# Fitting a nanobody to a DUF488 domain-containing protein

How can a binder grip a surface where charged side chains mingle with leucines, tryptophans and the polar backbone of a strand? Covering nonpolar groups is generally favorable, while taking water from polar ones is costly unless they find new partners. This site on a DUF488 domain-containing protein sets that problem for a nanobody.

Target sequence: MTEIRLKRVYDEFDESDGYRILIDRLWPRGIKKESLKLDLWDKDIAPSTELRKWFHSDQSGNWNEFVVRYIAELRATNALPELVENIRGKKTITLLYGAKDPEHNQAVVLKDELKKRVDPV

Starting nanobody: QLQLQESGPGLVKPSETLSLTCTVSGGSFGISNFFWGWIRQPPGKGLEWIGHIYGDLGSYYEPSLENRVTISVDTSKNQFSLKLSSVTAADTAVYYCARVTALGDFDHRGQGTLVTVSS

All structures and outcomes here are computed, not measured, and reflect how a structure prediction model rates each variant's interface. Residues are numbered sequentially along each chain, without an antibody numbering scheme. Every change is to the binder, and each step is compared with the running best.

## Phe35→Trp

What does Phe35→Trp do in CDR1? Predicted affinity rises, and the variant becomes the running best. Phenylalanine rests against target Leu38, while tryptophan keeps that contact and also reaches target Trp27. The larger ring probably covers more nonpolar surface.

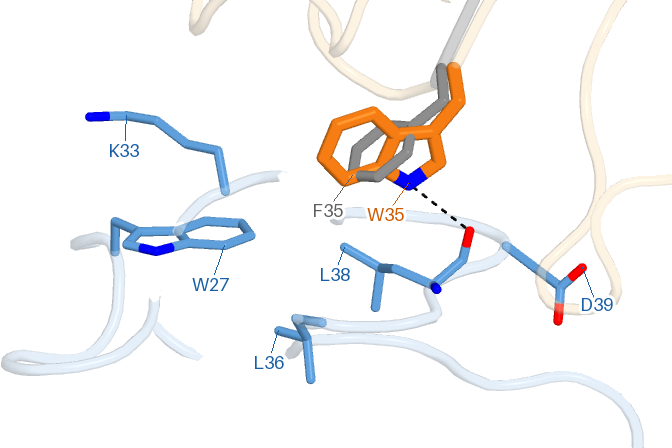
Phe35→Trp, with the old side chain in gray, the new one in orange, and target residues including Trp27 and Leu38 in blue. Only one of the repeated predictions is pictured each time, with dashes for its possible hydrogen bonds; some don't hold up in repeat predictions, and the text doesn't count them.

## Tyr54→Glu + Leu103→Ile

How does Tyr54→Glu + Leu103→Ile fare? It comes out far behind in the prediction and is dropped. Tyr54 in CDR2 lies against target Glu34, and Leu103 in CDR3 against target Phe13 and Glu15. The variant cannot be placed reliably, so its contacts are unknown. Repulsion between glutamates is plausible, but the reshaped side chain at 103 could also be responsible.

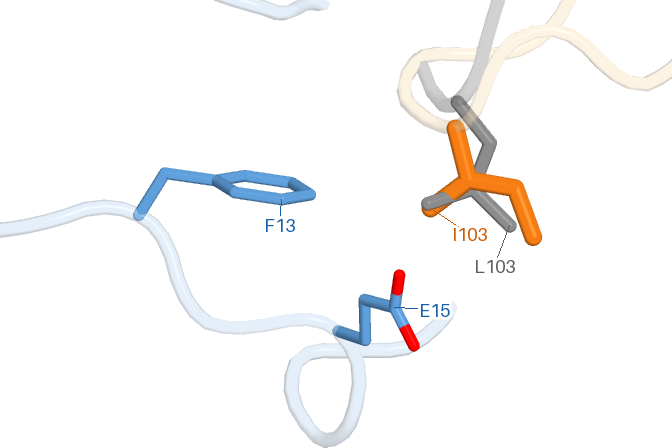
Leu103→Ile beside target Phe13 and Glu15.

## Phe29→Ile + Trp35→Phe

What follows from Phe29→Ile + Trp35→Phe? Predicted affinity falls steeply, so the running best stands. Phe29 in CDR1 nestles among target Leu40, Asp42, Glu82 and Asn86, and Trp35 meets target Trp27 and Leu38. No dependable structure emerges for the variant. Undoing the earlier gain at 35 probably costs something, and losing the ring at 29 may add to it.

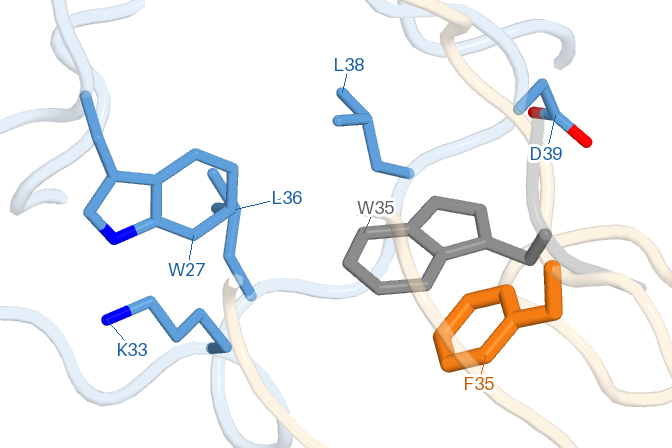
Trp35→Phe, laid onto the earlier design's pose, near target Trp27 and Leu38.

## Phe29→Val + Thr101→Ser

Where does Phe29→Val + Thr101→Ser land? Far behind in the prediction, and neither change is kept. Thr101 in CDR3 only grazes target Leu38 and Asp39, whereas Phe29 spans from target Leu40 to Asn86. Valine may be too short for that space, though the variant's placement is uncertain and the two effects cannot be separated.

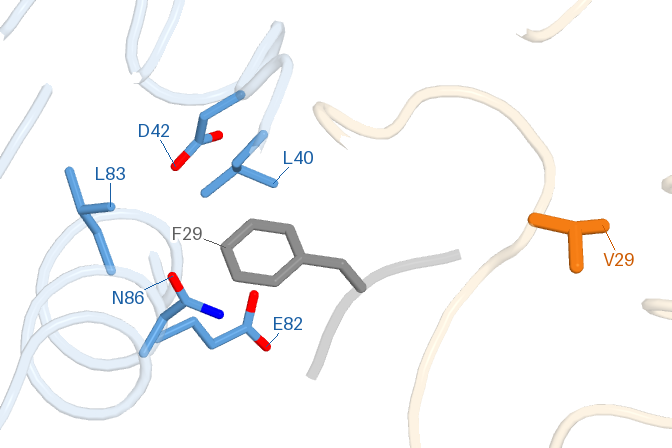
Phe29→Val, laid onto the earlier design's pose, among target Leu40, Asp42, Glu82 and Asn86.

## Phe34→Tyr + Tyr54→Leu

What is the effect of Phe34→Tyr + Tyr54→Leu? The pair comes out ahead in the prediction, and both changes carry forward. In CDR1, Tyr34 retains the old ring's contact with target Leu40 and adds a hydrogen bond to target Asn86. Leu54 trades target Glu34 for Trp27 and Trp41, and binder Trp35 gains contact with target Lys33. The new hydroxyl, the nonpolar contacts of leucine, or both could explain the gain.

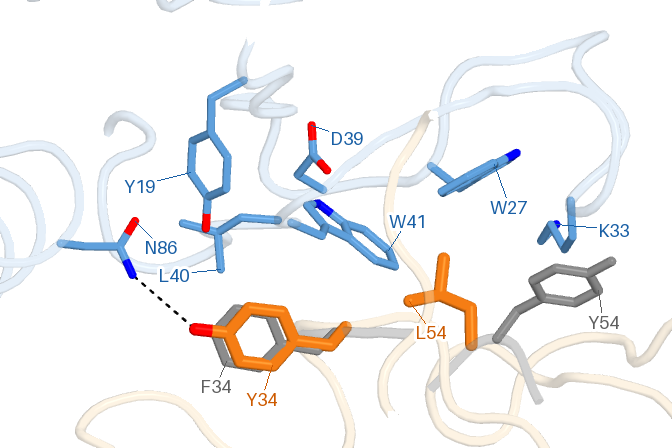
Phe34→Tyr + Tyr54→Leu with target Trp27, Leu40, Trp41 and Asn86.

## Trp35→Tyr

How does Trp35→Tyr compare? Predicted affinity holds about level, and Trp35 stays. Tryptophan leans on target Lys33 and Leu38. Tyrosine keeps the Leu38 contact and hydrogen-bonds to the backbone of target Lys33 and Leu36, but binder Tyr34 loses its bond to target Asn86. The gains and losses may roughly cancel.

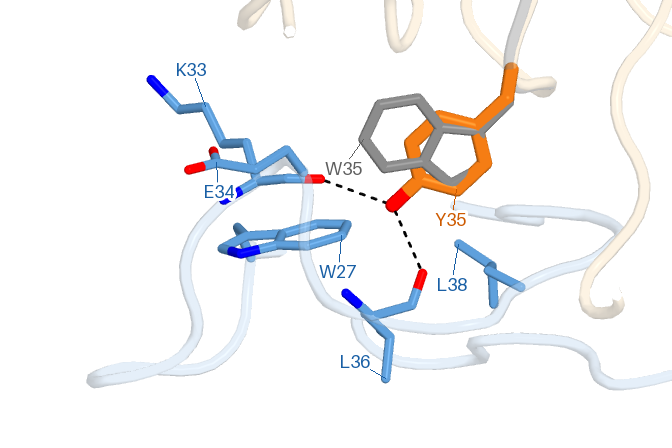
Trp35→Tyr near target Lys33, Leu36 and Leu38.

## Thr101→Glu

What happens with Thr101→Glu? Predicted affinity falls sharply, and threonine is retained. It only brushes target Leu38 and Asp39, yet with glutamate there the model finds no convincing arrangement. A longer, negative side chain may be repelled by Asp39, which would make even this marginal position sensitive.

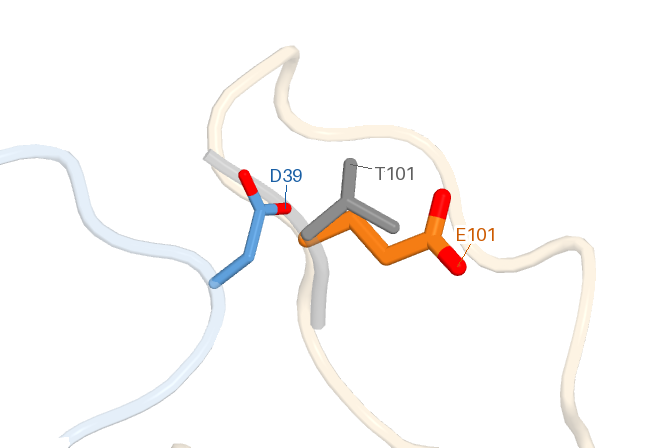
Thr101→Glu beside target Asp39.

## Phe29→Ser + Leu57→Ile

What comes of Phe29→Ser + Leu57→Ile? The variant finishes far behind in the prediction and is set aside. Leu57 in CDR2 sits against target Trp27, Lys33 and Trp41, and Phe29 against target Leu40 and its neighbors. The new contacts cannot be assigned. Isoleucine preserves size and nonpolar character while serine gives up a whole ring, making position 29 the likelier cause.

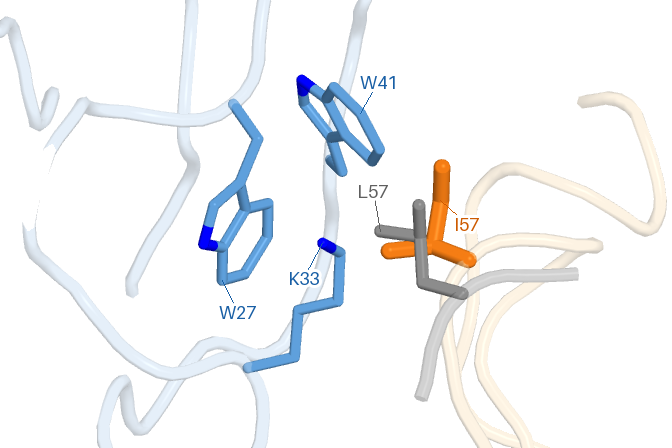
Leu57→Ile with target Trp27, Lys33 and Trp41.

## Trp35→Tyr + Ala102→Ile

How does the design respond to Trp35→Tyr + Ala102→Ile? With a large fall in predicted affinity, leaving the running best unchanged. Ala102 in CDR3 tucks against target Arg20, Lys37 and Leu38, and its backbone hydrogen-bonds to target Asp39. The variant has no trustworthy placement. Since tyrosine at 35 is about neutral alone, suspicion falls on isoleucine, which may crowd the space alanine occupies.

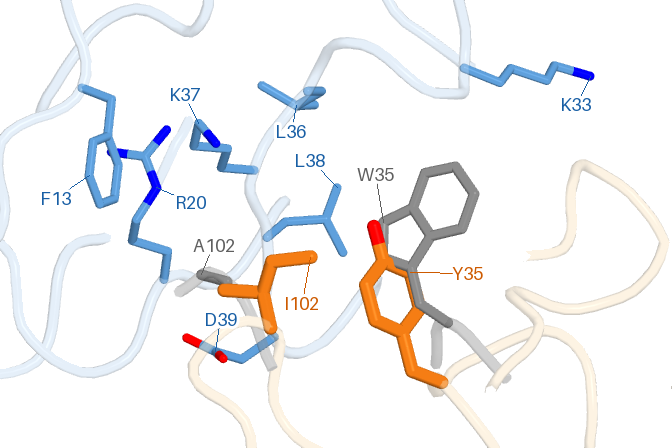
Trp35→Tyr + Ala102→Ile with target Arg20, Lys33, Lys37, Leu38 and Asp39.

## Gly58→Arg + Tyr60→Thr

What does Gly58→Arg + Tyr60→Thr do in CDR2? The prediction is roughly a tie, and neither change is adopted. Arg58 rests on target Lys33, which glycine hardly reaches. Thr60 gives up most of tyrosine's contact with target Glu34, and binder Leu57 loses target Trp27. These shifts may offset one another, or each may matter little.

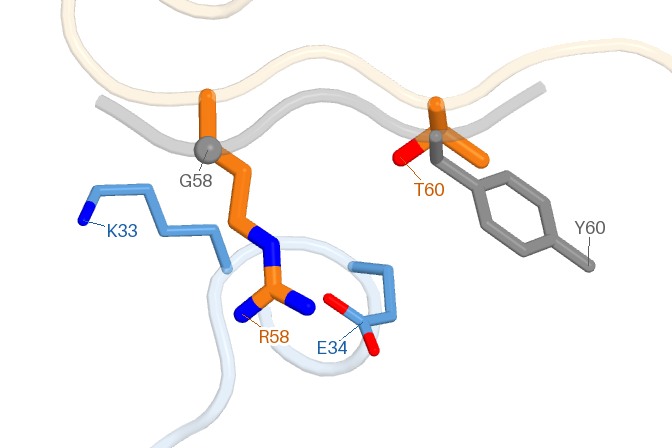
Gly58→Arg + Tyr60→Thr beside target Lys33 and Glu34.

## Leu54→Tyr + Tyr60→Lys

Where does Leu54→Tyr + Tyr60→Lys leave the design? Predicted affinity rises, giving a new running best. Position 54 moves from target Trp27 and Trp41 to Lys33 and Glu34, while binder Trp35 exchanges target Lys33 for Trp27. Lys60 loses tyrosine's contact with target Glu34 and has no lasting partner. Longer-range attraction to that glutamate is conceivable, but the contacts do not clearly explain the gain.

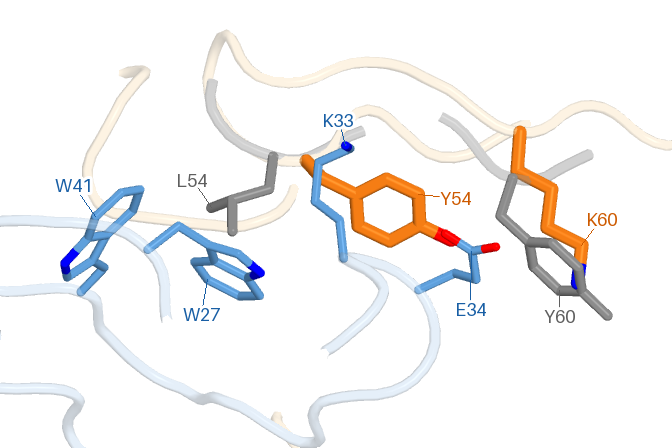
Leu54→Tyr + Tyr60→Lys with target Trp27, Lys33, Glu34 and Trp41.

## Leu57→Ile

What about Leu57→Ile by itself? Predicted affinity is essentially unchanged, and leucine remains. Both isomers touch target Trp27, Lys33 and Trp41, so this patch seems to accept either shape. That points further toward serine as the trouble in Phe29→Ser + Leu57→Ile, although the surrounding design now differs.

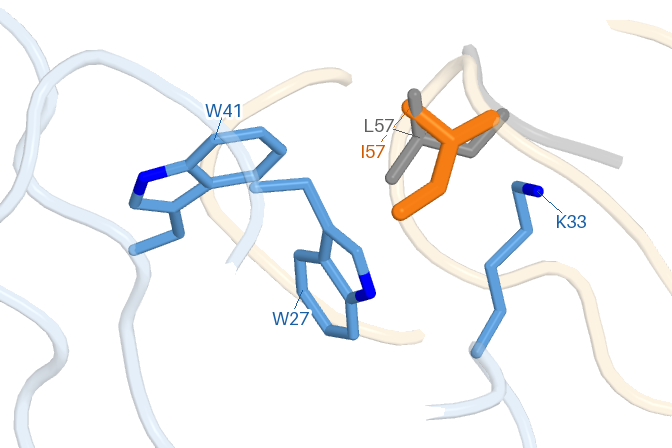
Leu57→Ile among target Trp27, Lys33 and Trp41.

## Asn33→Tyr

How does Asn33→Tyr play out in CDR1? It comes out far behind in the prediction and is discarded. Asn33 hydrogen-bonds to the backbone of target Trp41 through both its own backbone and its side chain. Tyrosine keeps only the backbone pairing there. It also meets target Lys43 and Asp44 and hydrogen-bonds to the latter, while binder Ser32 gains a bond to Lys43. These additions apparently cannot replace a short amide matched to the target's strand.

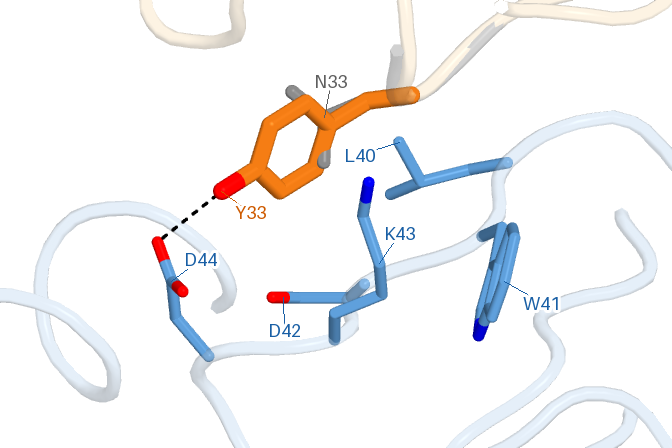
Asn33→Tyr near target Trp41, Lys43 and Asp44.

## Tyr34→Ile + Ala102→Asp

What results from Tyr34→Ile + Ala102→Asp? Predicted affinity falls a long way, and the pair is not kept. The model cannot settle on a complex. Isoleucine lacks the ring that covers target Leu40 and the hydroxyl for target Asn86. Aspartate adds bulk and negative charge near target Asp39, which nearby Arg20 and Lys37 may not offset. Either change could account for the loss.

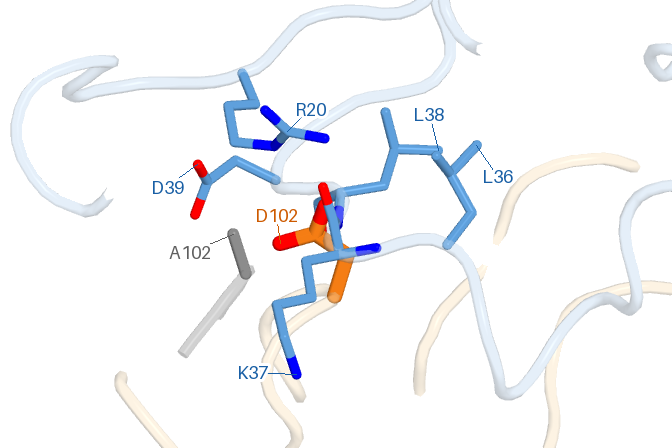
Ala102→Asp, laid onto the earlier design's pose, near target Arg20, Lys37 and Asp39.

## Phe29→His + Leu57→Tyr

How does Phe29→His + Leu57→Tyr measure up? It comes out behind in the prediction, so the running best holds. His29 still touches target Leu40, Glu82 and Asn86, and hydrogen-bonds to Asp42 and Asn86. Tyr57 keeps target Lys33 and Trp41, loses Trp27 and bonds to Lys43. Binder Ser28 swaps contact with target Glu82 for a bond to Asn86. The added hydrogen bonds compete with water and perhaps fail to repay the lost nonpolar contact.

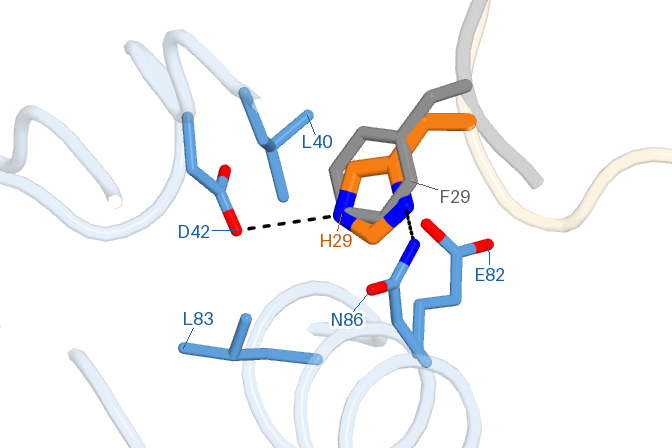
Phe29→His among target Leu40, Asp42, Glu82 and Asn86.

## Tyr54→Val + Leu57→Phe

What does Tyr54→Val + Leu57→Phe bring? Predicted affinity falls, and both changes are dropped. Val54 keeps target Lys33 but no longer reaches Glu34. Phe57 merely skims Lys33, without leucine's contacts to target Trp27 and Trp41. CDR2 seems to fit less closely, though neither change is isolated.

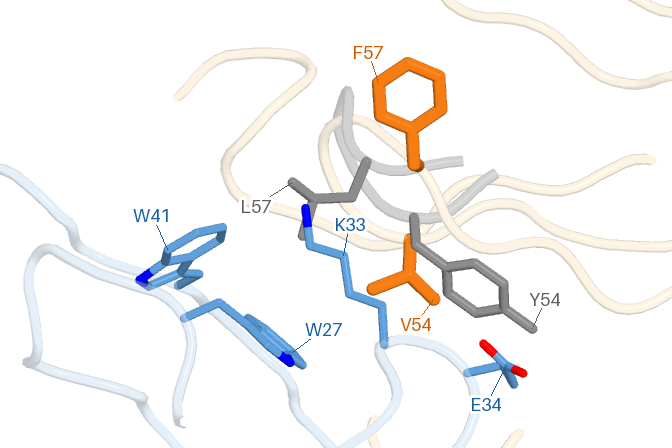
Tyr54→Val + Leu57→Phe with target Trp27, Lys33, Glu34 and Trp41.

## Phe29→Leu

What is the outcome of Phe29→Leu? Predicted affinity falls steeply, and phenylalanine stays. Its ring lies among target Leu40, Asp42, Glu82 and Asn86, whereas the leucine variant cannot be positioned with confidence. Because this change stands alone, it suggests that nonpolar character is insufficient and that the site prefers a broad, flat ring.

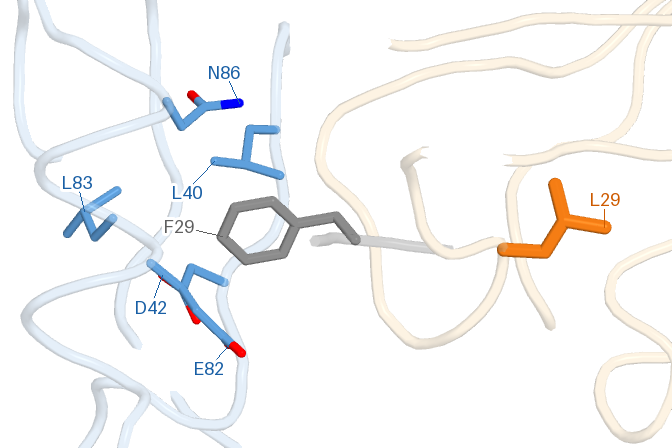
Phe29→Leu, laid onto the earlier design's pose, with target Leu40, Asp42, Glu82 and Asn86.

## Asn33→Val + Trp35→Tyr

How does Asn33→Val + Trp35→Tyr turn out? It ends far behind in the prediction and is not adopted. In the running best, Asn33 bonds to the backbone of target Trp41, and Trp35 covers target Trp27 and Leu38. The variant's arrangement is unresolved. Valine has no side-chain group for hydrogen bonding, and tyrosine at 35 is tolerated in an earlier design, so position 33 is the more probable cause.

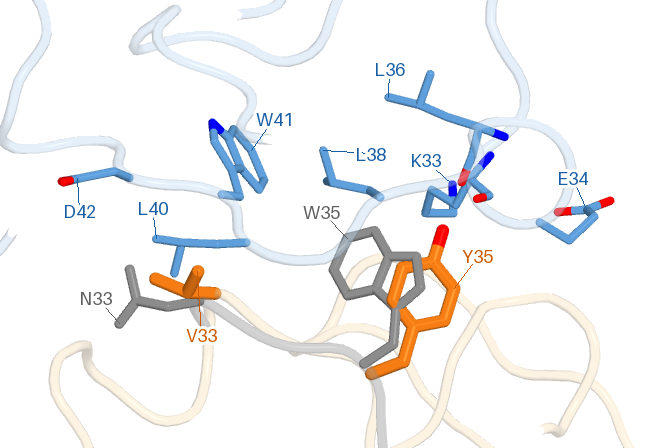
Asn33→Val + Trp35→Tyr, laid onto the earlier design's pose, near target Lys33, Leu38 and Trp41.

## What this target wants from a binder

The best design overall differs from the start by Phe34→Tyr + Phe35→Trp + Tyr60→Lys. It comes out far ahead of the start in the prediction, and its interface is modelled with moderate confidence.

Final nanobody: QLQLQESGPGLVKPSETLSLTCTVSGGSFGISNYWWGWIRQPPGKGLEWIGHIYGDLGSKYEPSLENRVTISVDTSKNQFSLKLSSVTAADTAVYYCARVTALGDFDHRGQGTLVTVSS

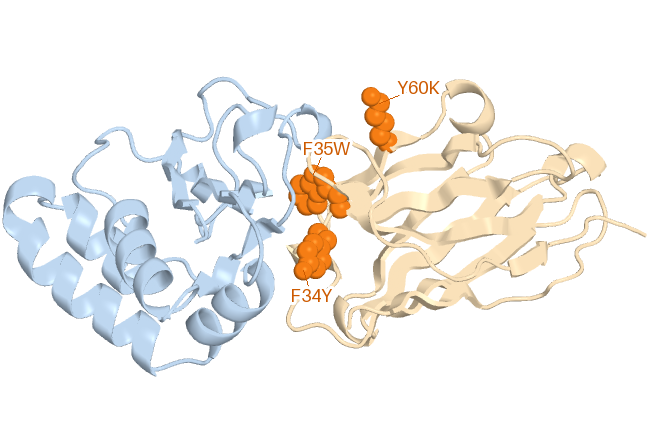
The whole final complex, with the target in pale blue, the binder in pale orange, and side chains that differ from the start as orange spheres.

The predictions favor an aromatic CDR1 anchored to the target's strand. Phenylalanine at 29 spans target Leu40, Asp42, Glu82 and Asn86, and asparagine at 33 bonds to the backbone of target Trp41. Tyrosine at 34 links target Leu40 and Asn86, though its benefit is never isolated. At 35, beside target Leu38, tryptophan is preferred to phenylalanine, and tyrosine does about as well as tryptophan.

In CDR2, the favored design has tyrosine at 54 together with lysine at 60, and either leucine or isoleucine at 57 suits target Trp27 and Trp41. In CDR3, it keeps a small alanine at 102 near target Asp39 and leucine at 103 against target Phe13.

The predictions argue against replacing Phe29 or Asn33 and against glutamate at 101. Less directly, through paired changes, they disfavor bulk or negative charge at 102, glutamate at 54 and aromatic rings at 57. Extra hydrogen bonds do not by themselves raise predicted affinity here, and they appear most useful when the existing nonpolar fit is preserved.